# Fitting an antibody to a DUF1040 protein

The surface this antibody covers is mostly helical, mixing charged and hydrophobic side chains beside a proline-containing loop. It belongs to a DUF1040 family protein from Herbaspirillum sp. SJZ107.

Target sequence: MPTMRDPARIDEVLKLLREVWTLEPDLRLGQLIYNAARISEPGLSDVFSIEDSSLYKGLARYLEQIQVDRSLKPTNE

Starting antibody Fv: VH: EVQLVESGGGLVQPGGSLRLSCAASGFTLSSYAMHWVRQAPGKGLEWVGALYTDGSTNYNSNLKSRFTISRDTSKNTVYLQMNSLRAEDTAVYYCARERIRRGAFLLDYWGQGTLVTVSS VL: DIQMTQSPSSLSASVGDRVTITCRASESIYGFLSWYQQKPGKAPKLLIYNAKSLQSGVPSRFSGSGSGTDFTLTISSLQPEDFATYYCKQDKSYPWTFGQGTKVEIK

The predicted pose of the binder on its target:
Amino acid sequence: MPTMRDPARIDEVLKLLREVWTLEPDLRLGQLIYNAARISEPGLSDVFSIEDSSLYKGLARYLEQIQVDRSLKPTNE
Amino acid sequence: EVQLVESGGGLVQPGGSLRLSCAASGFTLSSYAMHWVRQAPGKGLEWVGALYTDGSTNYNSNLKSRFTISRDTSKNTVYLQMNSLRAEDTAVYYCARERIRRGAFLLDYWGQGTLVTVSS
Amino acid sequence: DIQMTQSPSSLSASVGDRVTITCRASESIYGFLSWYQQKPGKAPKLLIYNAKSLQSGVPSRFSGSGSGTDFTLTISSLQPEDFATYYCKQDKSYPWTFGQGTKVEIK
């Protein structure tokens, strides 16, 4: 892993965050981030420590769960 | 139909070991976090630990490191290995499937449990 | 660890009564609380999640309220099949902890 963070990740994370938040618009942004962090790191003691790759995974899991709940999941999963 | 079936309970002497199994059907077990919860006779529920989709685990620190949760994805089964058993471990052991709804963790399906009795 | 204290520990009520069970957390759990019903010899069954959301297939006479530290499960019109023990569970922090249970008996 490089010692510097890749700026290209910013658009990727924000795109996924927007997608999840659009489907859960009644959540405050802080709630959404906290919920996504909890999903990827269930033992996490604070959000400050979460890596962006872990938060991205949490957001992806969150999106999948929303899609399953609303029958939006692709048929070939 | 989602179903969870625990097995492997029984009578065991103090200091002994026992492996519980939880066979899942109607869903792919490795796609969900799986939990063990126990209930001593006449008592309330106590969370034992979890195995997450990435294979990592988390345990109730009050139970110390005597318990290990693992899975065999080819058998769609999660296990609870219990070592150095004590009388206080006597309980019905349930496995349960985690769902995540709006960021909350909930246990939507439970097995019927398997009784472990630790007695001299 | 977050302690969950339920009250009352038991109660007796008649069919048709409104029943209220409370659950108090030792620190704020925001809304990360679920309620479970357990009948004798059976596994727990999920009733309410996120403090207020009714699980699919659960009768509408069950409702949940509260946030922070104080939570309530209400059965608006008690039915004979509601004889059971009820548990709250917090999922804010590990270890997850349950209340001690409230046994509801039908007169």
């Amino acid at each position: 892993m490089p010692t510097m963070r890749d700026p290209a990740r910013i658009d990727e994370v924000l795109k996924l965050l927007r997608e999840v938040w659009t489907l859960e618009p009644d959540l405050r942004l802080g709630q959404l981030i906290y919920n996504a962090a909890r999903i990827s790191e269930p033992g996490l003691s604070d959000v400050f420590s979460i890596e962006d790759s872990s938060l991205y995974k949490g957001l992806a899991r969150y999106l999948e769960q929303i899609q399953v709940d609303r029958s939006l999941k692709p048929t070939n999963e | 139909e989602v179903q969870l079936v625990e097995s492997g309970g029984g009578l065991v002497q103090p200091g002994g070991s026992l492996r519980l199994s939880c066979a899942a059907s109607g869903f792919t077990l490795s796609s969900y976090a799986m939990h063990w919860v126990r209930q001593a006779p006449g008592k309330g529920l106590e969370w034992v630990g979890a195995l997450y989709t990435d294979g990592s685990t988390n345990y109730n620190s009050n139970l110390k490191s005597r318990f290990t949760i693992s899975r065999d994805t080819s058998k769609n089964t999660v296990y609870l290995q219990m070592n150095s058993l004590r009388a206080e471990d006597t309980a019905v052991y349930y496995c349960a499937r985690e769902r995540i709804r709006r960021g909350a963790f909930l246990l939507d399906y439970w097995g019927q449990g398997t009784l472990v009795t630790v007695s001299s | 660890d977050i302690q969950m204290t339920q009250s009352p520990s038991s109660l007796s009520a008649s069919v048709g009564d409104r029943v209220t069970i409370t659950c108090r957390a030792s620190e704020s759990i925001y809304g990360f609380l679920s309620w479970y019903q357990q009948k004798p010899g059976k596994a727990p069954k999920l009733l309410i999640y996120n403090a207020k959301s009714l699980q699919s297939g659960v009768p509408s006479r069950f409702s949940g309220s509260g946030s922070g530290t104080d939570f309530t499960l209400t059965i608006s019109s008690l039915q004979p099949e509601d004889f059971a023990t009820y548990y709250c569970k917090q999922d804010k922090s590990y270890p997850w902890t349950f209340g001690q249970g409230t046994k509801v008996e039908i007169k």

Numbering runs sequentially along each chain, without an antibody numbering scheme. Every structure and outcome here is computed, not measured.

## 1. Heavy-chain G103E

Heavy-chain G103 makes a backbone hydrogen bond to target R38. Would a colleague be right to expect poorer binding with glutamate?

Prediction: Yes, far poorer than the starting design.

No reliable pose emerges. The position may lack room for a large, charged side chain.

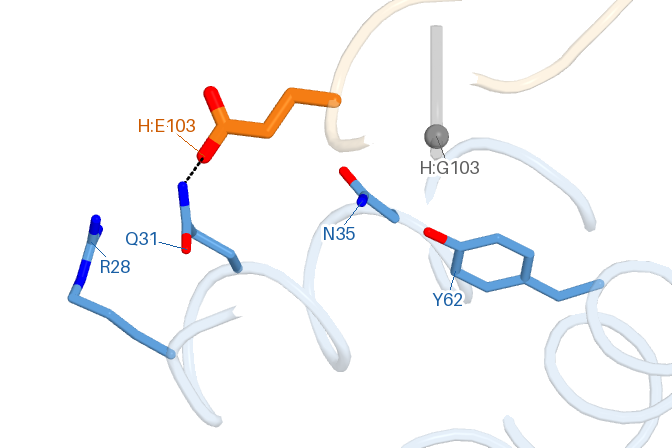
Heavy-chain G103E with target R28, Q31, N35 and Y62, showing the old residue in gray, the new in orange and the target in blue. Throughout, dashed lines are the polar contacts of just the one model drawn; the description keeps to bonds found in a majority of the models.

## 2. Heavy-chain F105G + light-chain Y30W

Heavy-chain F105 rests against target R38 and I39, and light-chain Y30 against target Y34. Is this pair bad news for binding?

Prediction: Yes, binding suffers badly.

The mutant cannot be placed with confidence. Losing the phenyl ring plausibly hurts, though the bulkier tryptophan may contribute.

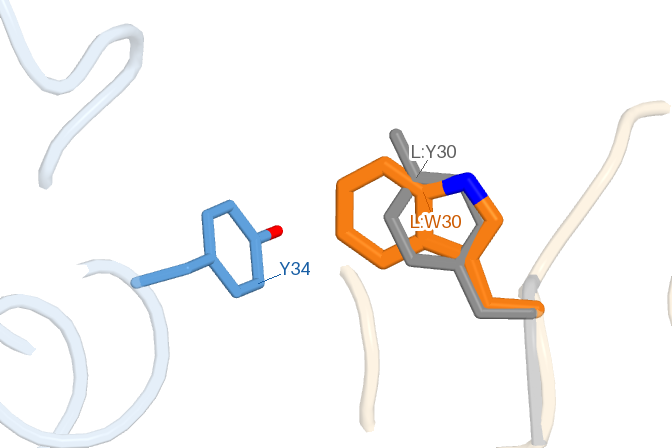
Light-chain Y30W, overlaid on the earlier pose, with target Y34.

## 3. Heavy-chain Y52Q

Heavy-chain Y52 lies against target P42. Is the glutamine mutant a stronger binder?

Prediction: Yes, stronger, and it becomes the current lead.

Glutamine only grazes the proline, so the contacts do not explain the gain.

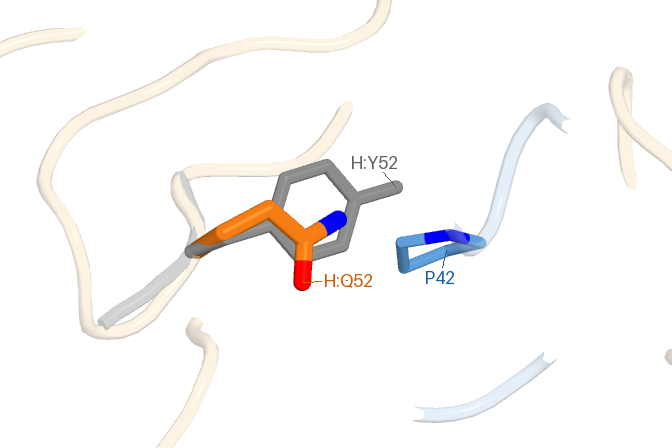
Heavy-chain Y52Q with target P42.

## 4. Heavy-chain R99F + R101K

Both arginines form salt bridges with target D69. True or false: replacing them weakens binding.

Prediction: False, binding strengthens, and both substitutions are kept.

Phenylalanine covers target Q65, V68 and D69, while lysine retains the salt bridge despite nearby target K73. Backbone hydrogen bonds appear from heavy-chain S31, I100 and G103 to target R61, Q65 and Y62, respectively, though a bond to target N35 and packing on target G43 disappear. This helix may prefer a ring and one positive charge to two charges.

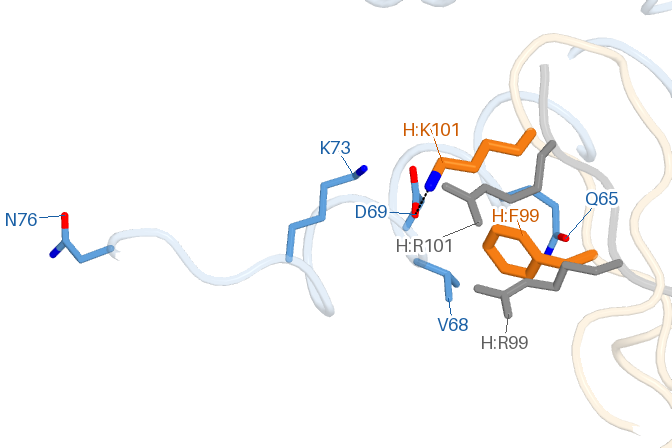
Heavy-chain R99F + R101K with target Q65, V68, D69, K73 and N76.

## 5. Light-chain K52N

Light-chain K52 has no lasting target contact. Does asparagine enhance binding?

Prediction: No, it is essentially unaltered, and the current lead stays.

Asparagine makes no lasting contact either, which probably explains why.

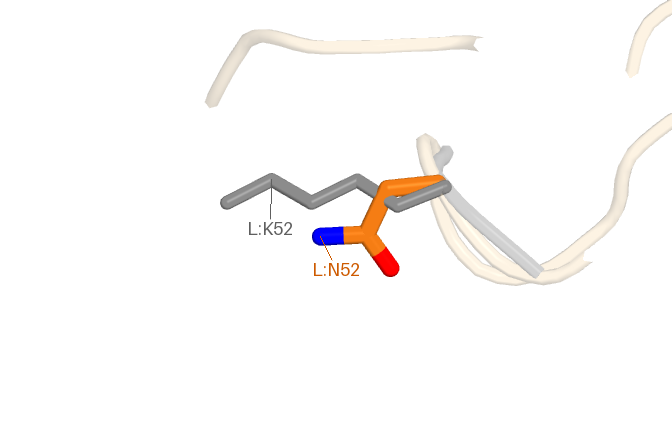
Light-chain K52N, with no target residue close enough to draw.

## 6. Heavy-chain K101R + light-chain D91M + Y94F

Heavy-chain K101 pairs with target D69, light-chain D91 pairs with target R38, and light-chain Y94 touches target P42. Is a colleague right to suspect this mutant binds more poorly?

Prediction: Yes, it falls behind the current lead.

Arginine keeps lysine's contacts, and phenylalanine touches target P42 and G43. Methionine preserves a backbone bond to target R38 but loses the salt bridge, a possible cost that this mutant cannot isolate.

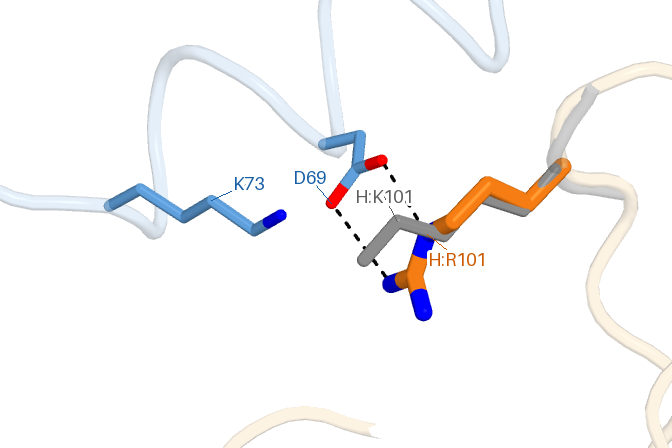
Heavy-chain K101R with target D69 and K73.

## 7. Light-chain S93K

Light-chain S93 makes no consistent contact with the target. Is lysine bad news here?

Prediction: No, the news is neutral, and the current lead stands.

Lysine also finds no steady partner, so its charge likely matters little in this setting.

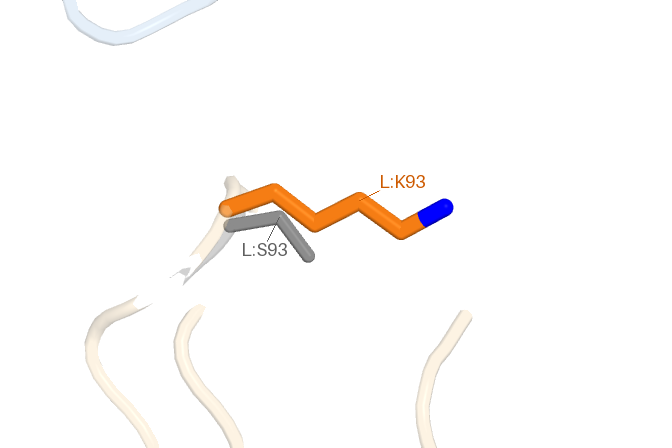
Light-chain S93K, with no target residue close enough to draw.

## 8. Heavy-chain I100F + G103A

Heavy-chain I100 nestles against target I39 and Q65, while heavy-chain G103 makes backbone bonds to target R38 and Y62. Is this mutant a stronger binder?

Prediction: No, it is much weaker.

Phenylalanine keeps the packing and alanine meets target N35, but backbone bonds to target R61, Y62 and Q65 vanish, along with packing on target V68. Added bulk may displace this loop, CDR-H3.

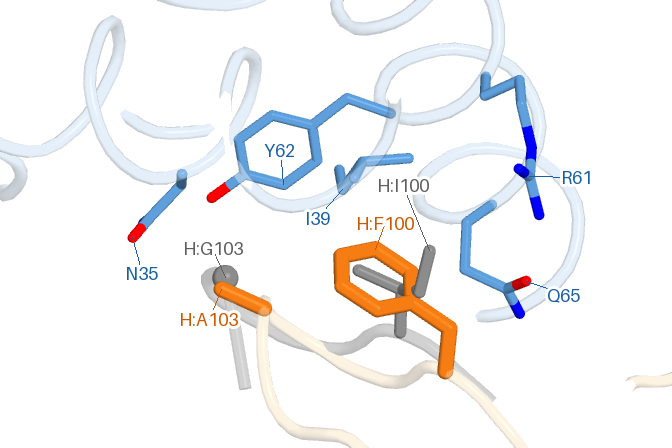
Heavy-chain I100F + G103A with target N35, I39, R61, Y62 and Q65.

## 9. Heavy-chain S31D + F105Y

Heavy-chain S31 has a backbone bond to target R61, and heavy-chain F105 covers target R38 and I39. True or false: this pair weakens binding.

Prediction: True, by a wide margin.

Aspartate keeps serine's bond. Tyrosine hydrogen-bonds to the backbone of target R38 and I39 but stops packing against the latter, and heavy-chain I100 loses its bond to target Q65. The hydroxyl may spoil a hydrophobic fit, although aspartate could share the blame.

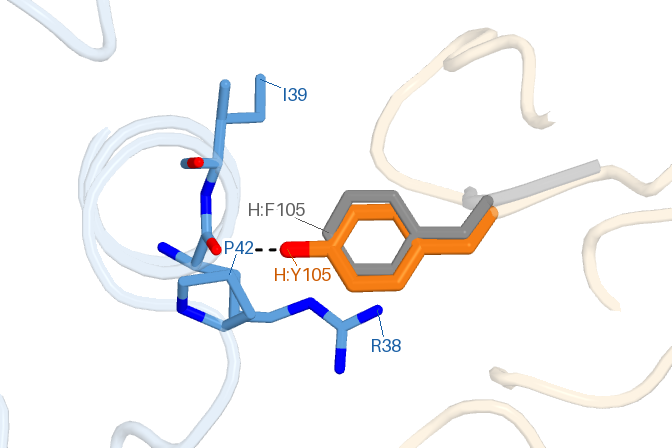
Heavy-chain F105Y with target R38, I39 and P42.

## 10. Heavy-chain A104R

Heavy-chain A104 just brushes target R38. Does arginine enhance binding?

Prediction: No, it is greatly diminished.

Arginine only skims target N35 and R38. Heavy-chain T53 gains a hydrogen bond to target R61, but heavy-chain F99 loses target Q65 and V68, and heavy-chain I100 loses its backbone bond. A long cation beside the target's arginine probably unsettles the loop.

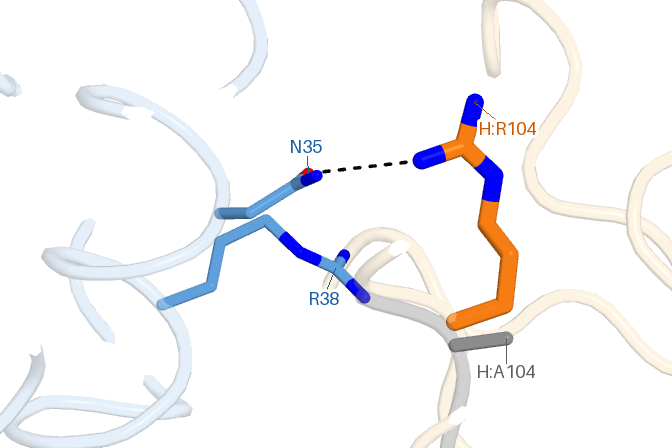
Heavy-chain A104R with target N35 and R38.

## 11. Heavy-chain R102G + light-chain S93K + Y94Q

Heavy-chain R102 grazes target E24, N35 and Y62. Light-chain S93 has no steady partner, and light-chain Y94 rests on target P42. Does this trio spell trouble for binding?

Prediction: No, binding rises, and all three join the current lead.

Glycine lightly touches target N35 and Y62, and lysine now reaches target G43. Glutamine keeps the packing on target P42 and adds a backbone-to-backbone bond, while heavy-chain Q52 settles against the same proline. A closer fit to this loop may outweigh the loss of the salt bridge between light-chain D91 and target R38. Lysine alone is neutral in mutant 7, so the gain likely needs at least one of its companions.

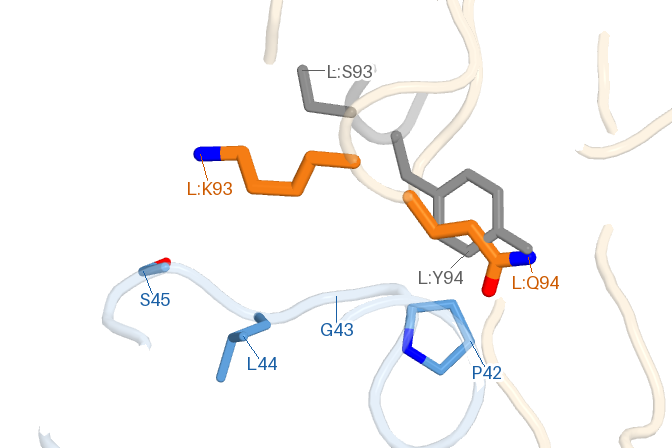
Light-chain Y94Q + S93K with target P42, G43, L44 and S45.

## 12. Heavy-chain G102D + F105D

Heavy-chain G102 brushes target N35 and Y62, and heavy-chain F105 sits on target R38 and I39. Do two aspartates make a stronger binder?

Prediction: No, a far weaker one.

No dependable pose results. Putting a charge against the target's hydrophobic I39 is a plausible cause, though neither substitution is tested alone.

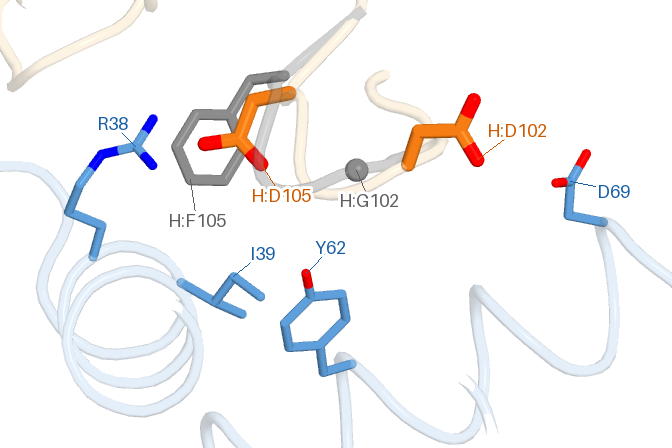
Heavy-chain G102D + F105D, overlaid on the earlier pose, with target R38, I39, Y62 and D69.

## 13. Heavy-chain Y32F + light-chain F32L

Heavy-chain Y32 skims target R61, Q65 and V68, while light-chain F32 spans target Y34 and R38. True or false: this mutant binds more weakly.

Prediction: True, it is weaker.

The new phenylalanine meets target Q65, and heavy-chain I100 gains target Y62. However, leucine misses target Y34, light-chain K92 loses its bond to target R38, and heavy-chain Q52 eases off target P42. The light-chain ring may be needed to span its site.

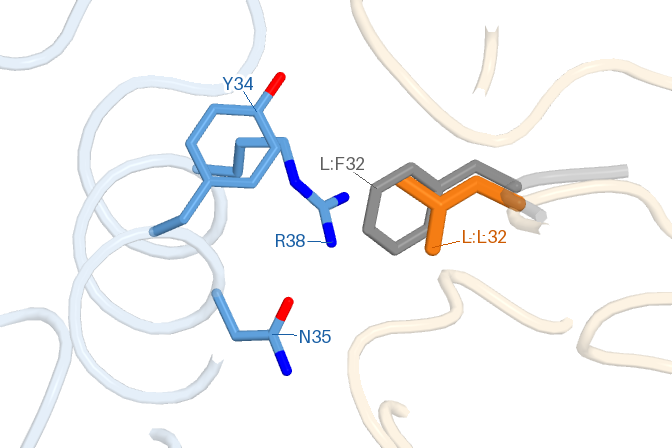
Light-chain F32L with target Y34, N35 and R38.

## 14. Light-chain D91E + K93L

Light-chain D91 makes a backbone bond to target R38, and light-chain K93 touches target G43. Does this pair enhance binding?

Prediction: No, it hardly shifts, and neither substitution is kept.

Glutamate retains the bond, and leucine spreads over target G43, L44 and S45. Light-chain K92 loses its bond to target R38, perhaps offsetting the extra packing.

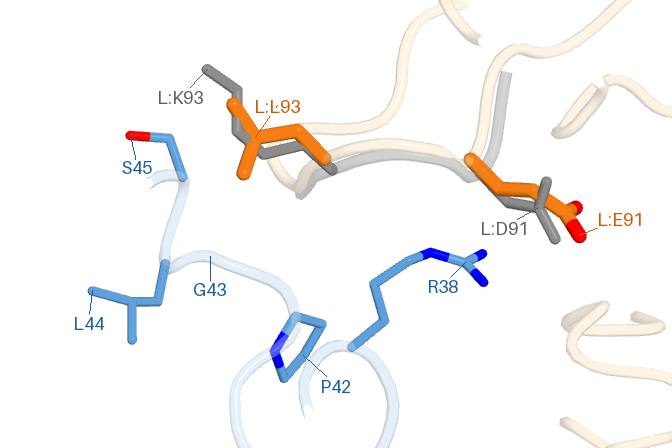
Light-chain K93L + D91E with target R38, P42, G43, L44 and S45.

## 15. Heavy-chain Y32Q + I100L + F105G

The tyrosine grazes target R61, Q65 and V68, the isoleucine contacts target I39 and Q65, and the phenylalanine covers target R38 and I39. Is a colleague right to expect poorer binding?

Prediction: Yes, it is poorer.

Glutamine hydrogen-bonds to target R61, and leucine extends its packing to that residue. Glycine makes no lasting contact, and heavy-chain G103 loses its bond to target Y62. The additions apparently cannot make up for the missing phenyl ring.

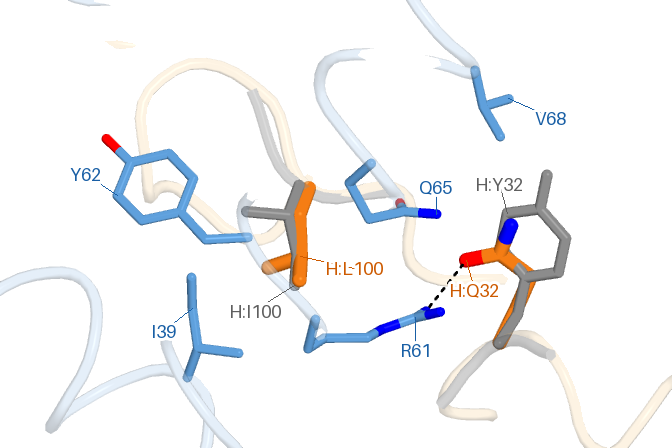
Heavy-chain I100L + Y32Q with target I39, R61, Y62, Q65 and V68.

## What this target wants

The best design is mutant 11, predicted to bind far better than the start, with a confidently modelled interface. It carries heavy-chain Y52Q + R99F + R101K + R102G and light-chain S93K + Y94Q.

Final sequence: VH: EVQLVESGGGLVQPGGSLRLSCAASGFTLSSYAMHWVRQAPGKGLEWVGALQTDGSTNYNSNLKSRFTISRDTSKNTVYLQMNSLRAEDTAVYYCAREFIKGGAFLLDYWGQGTLVTVSS VL: DIQMTQSPSSLSASVGDRVTITCRASESIYGFLSWYQQKPGKAPKLLIYNAKSLQSGVPSRFSGSGSGTDFTLTISSLQPEDFATYYCKQDKKQPWTFGQGTKVEIK

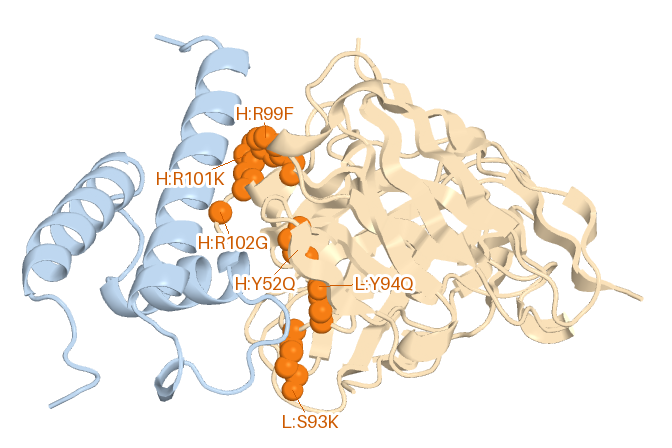
The final complex, with the target pale blue, the binder pale orange and side chains that differ from the start as orange spheres.

Along the target's helices, the predictions favor hydrophobic packing from heavy-chain F99, I100 and F105, with a positive charge at heavy-chain 101 facing target D69. They favor small residues at heavy-chain 102 to 104, where G103 makes backbone bonds to target R38 and Y62.

In the favored design, aromatic light-chain Y30 and F32 cover target Y34, and light-chain D91 and K92 hold target R38 through backbone bonds. Glutamines at heavy-chain 52 and light-chain 94 meet target P42, while heavy-chain D54 pairs with target K57.

The predictions argue against large, charged residues at heavy-chain 103 and 104, and against replacing heavy-chain F105. Every mutant lacking that phenylalanine fares worse, although each carries other substitutions too.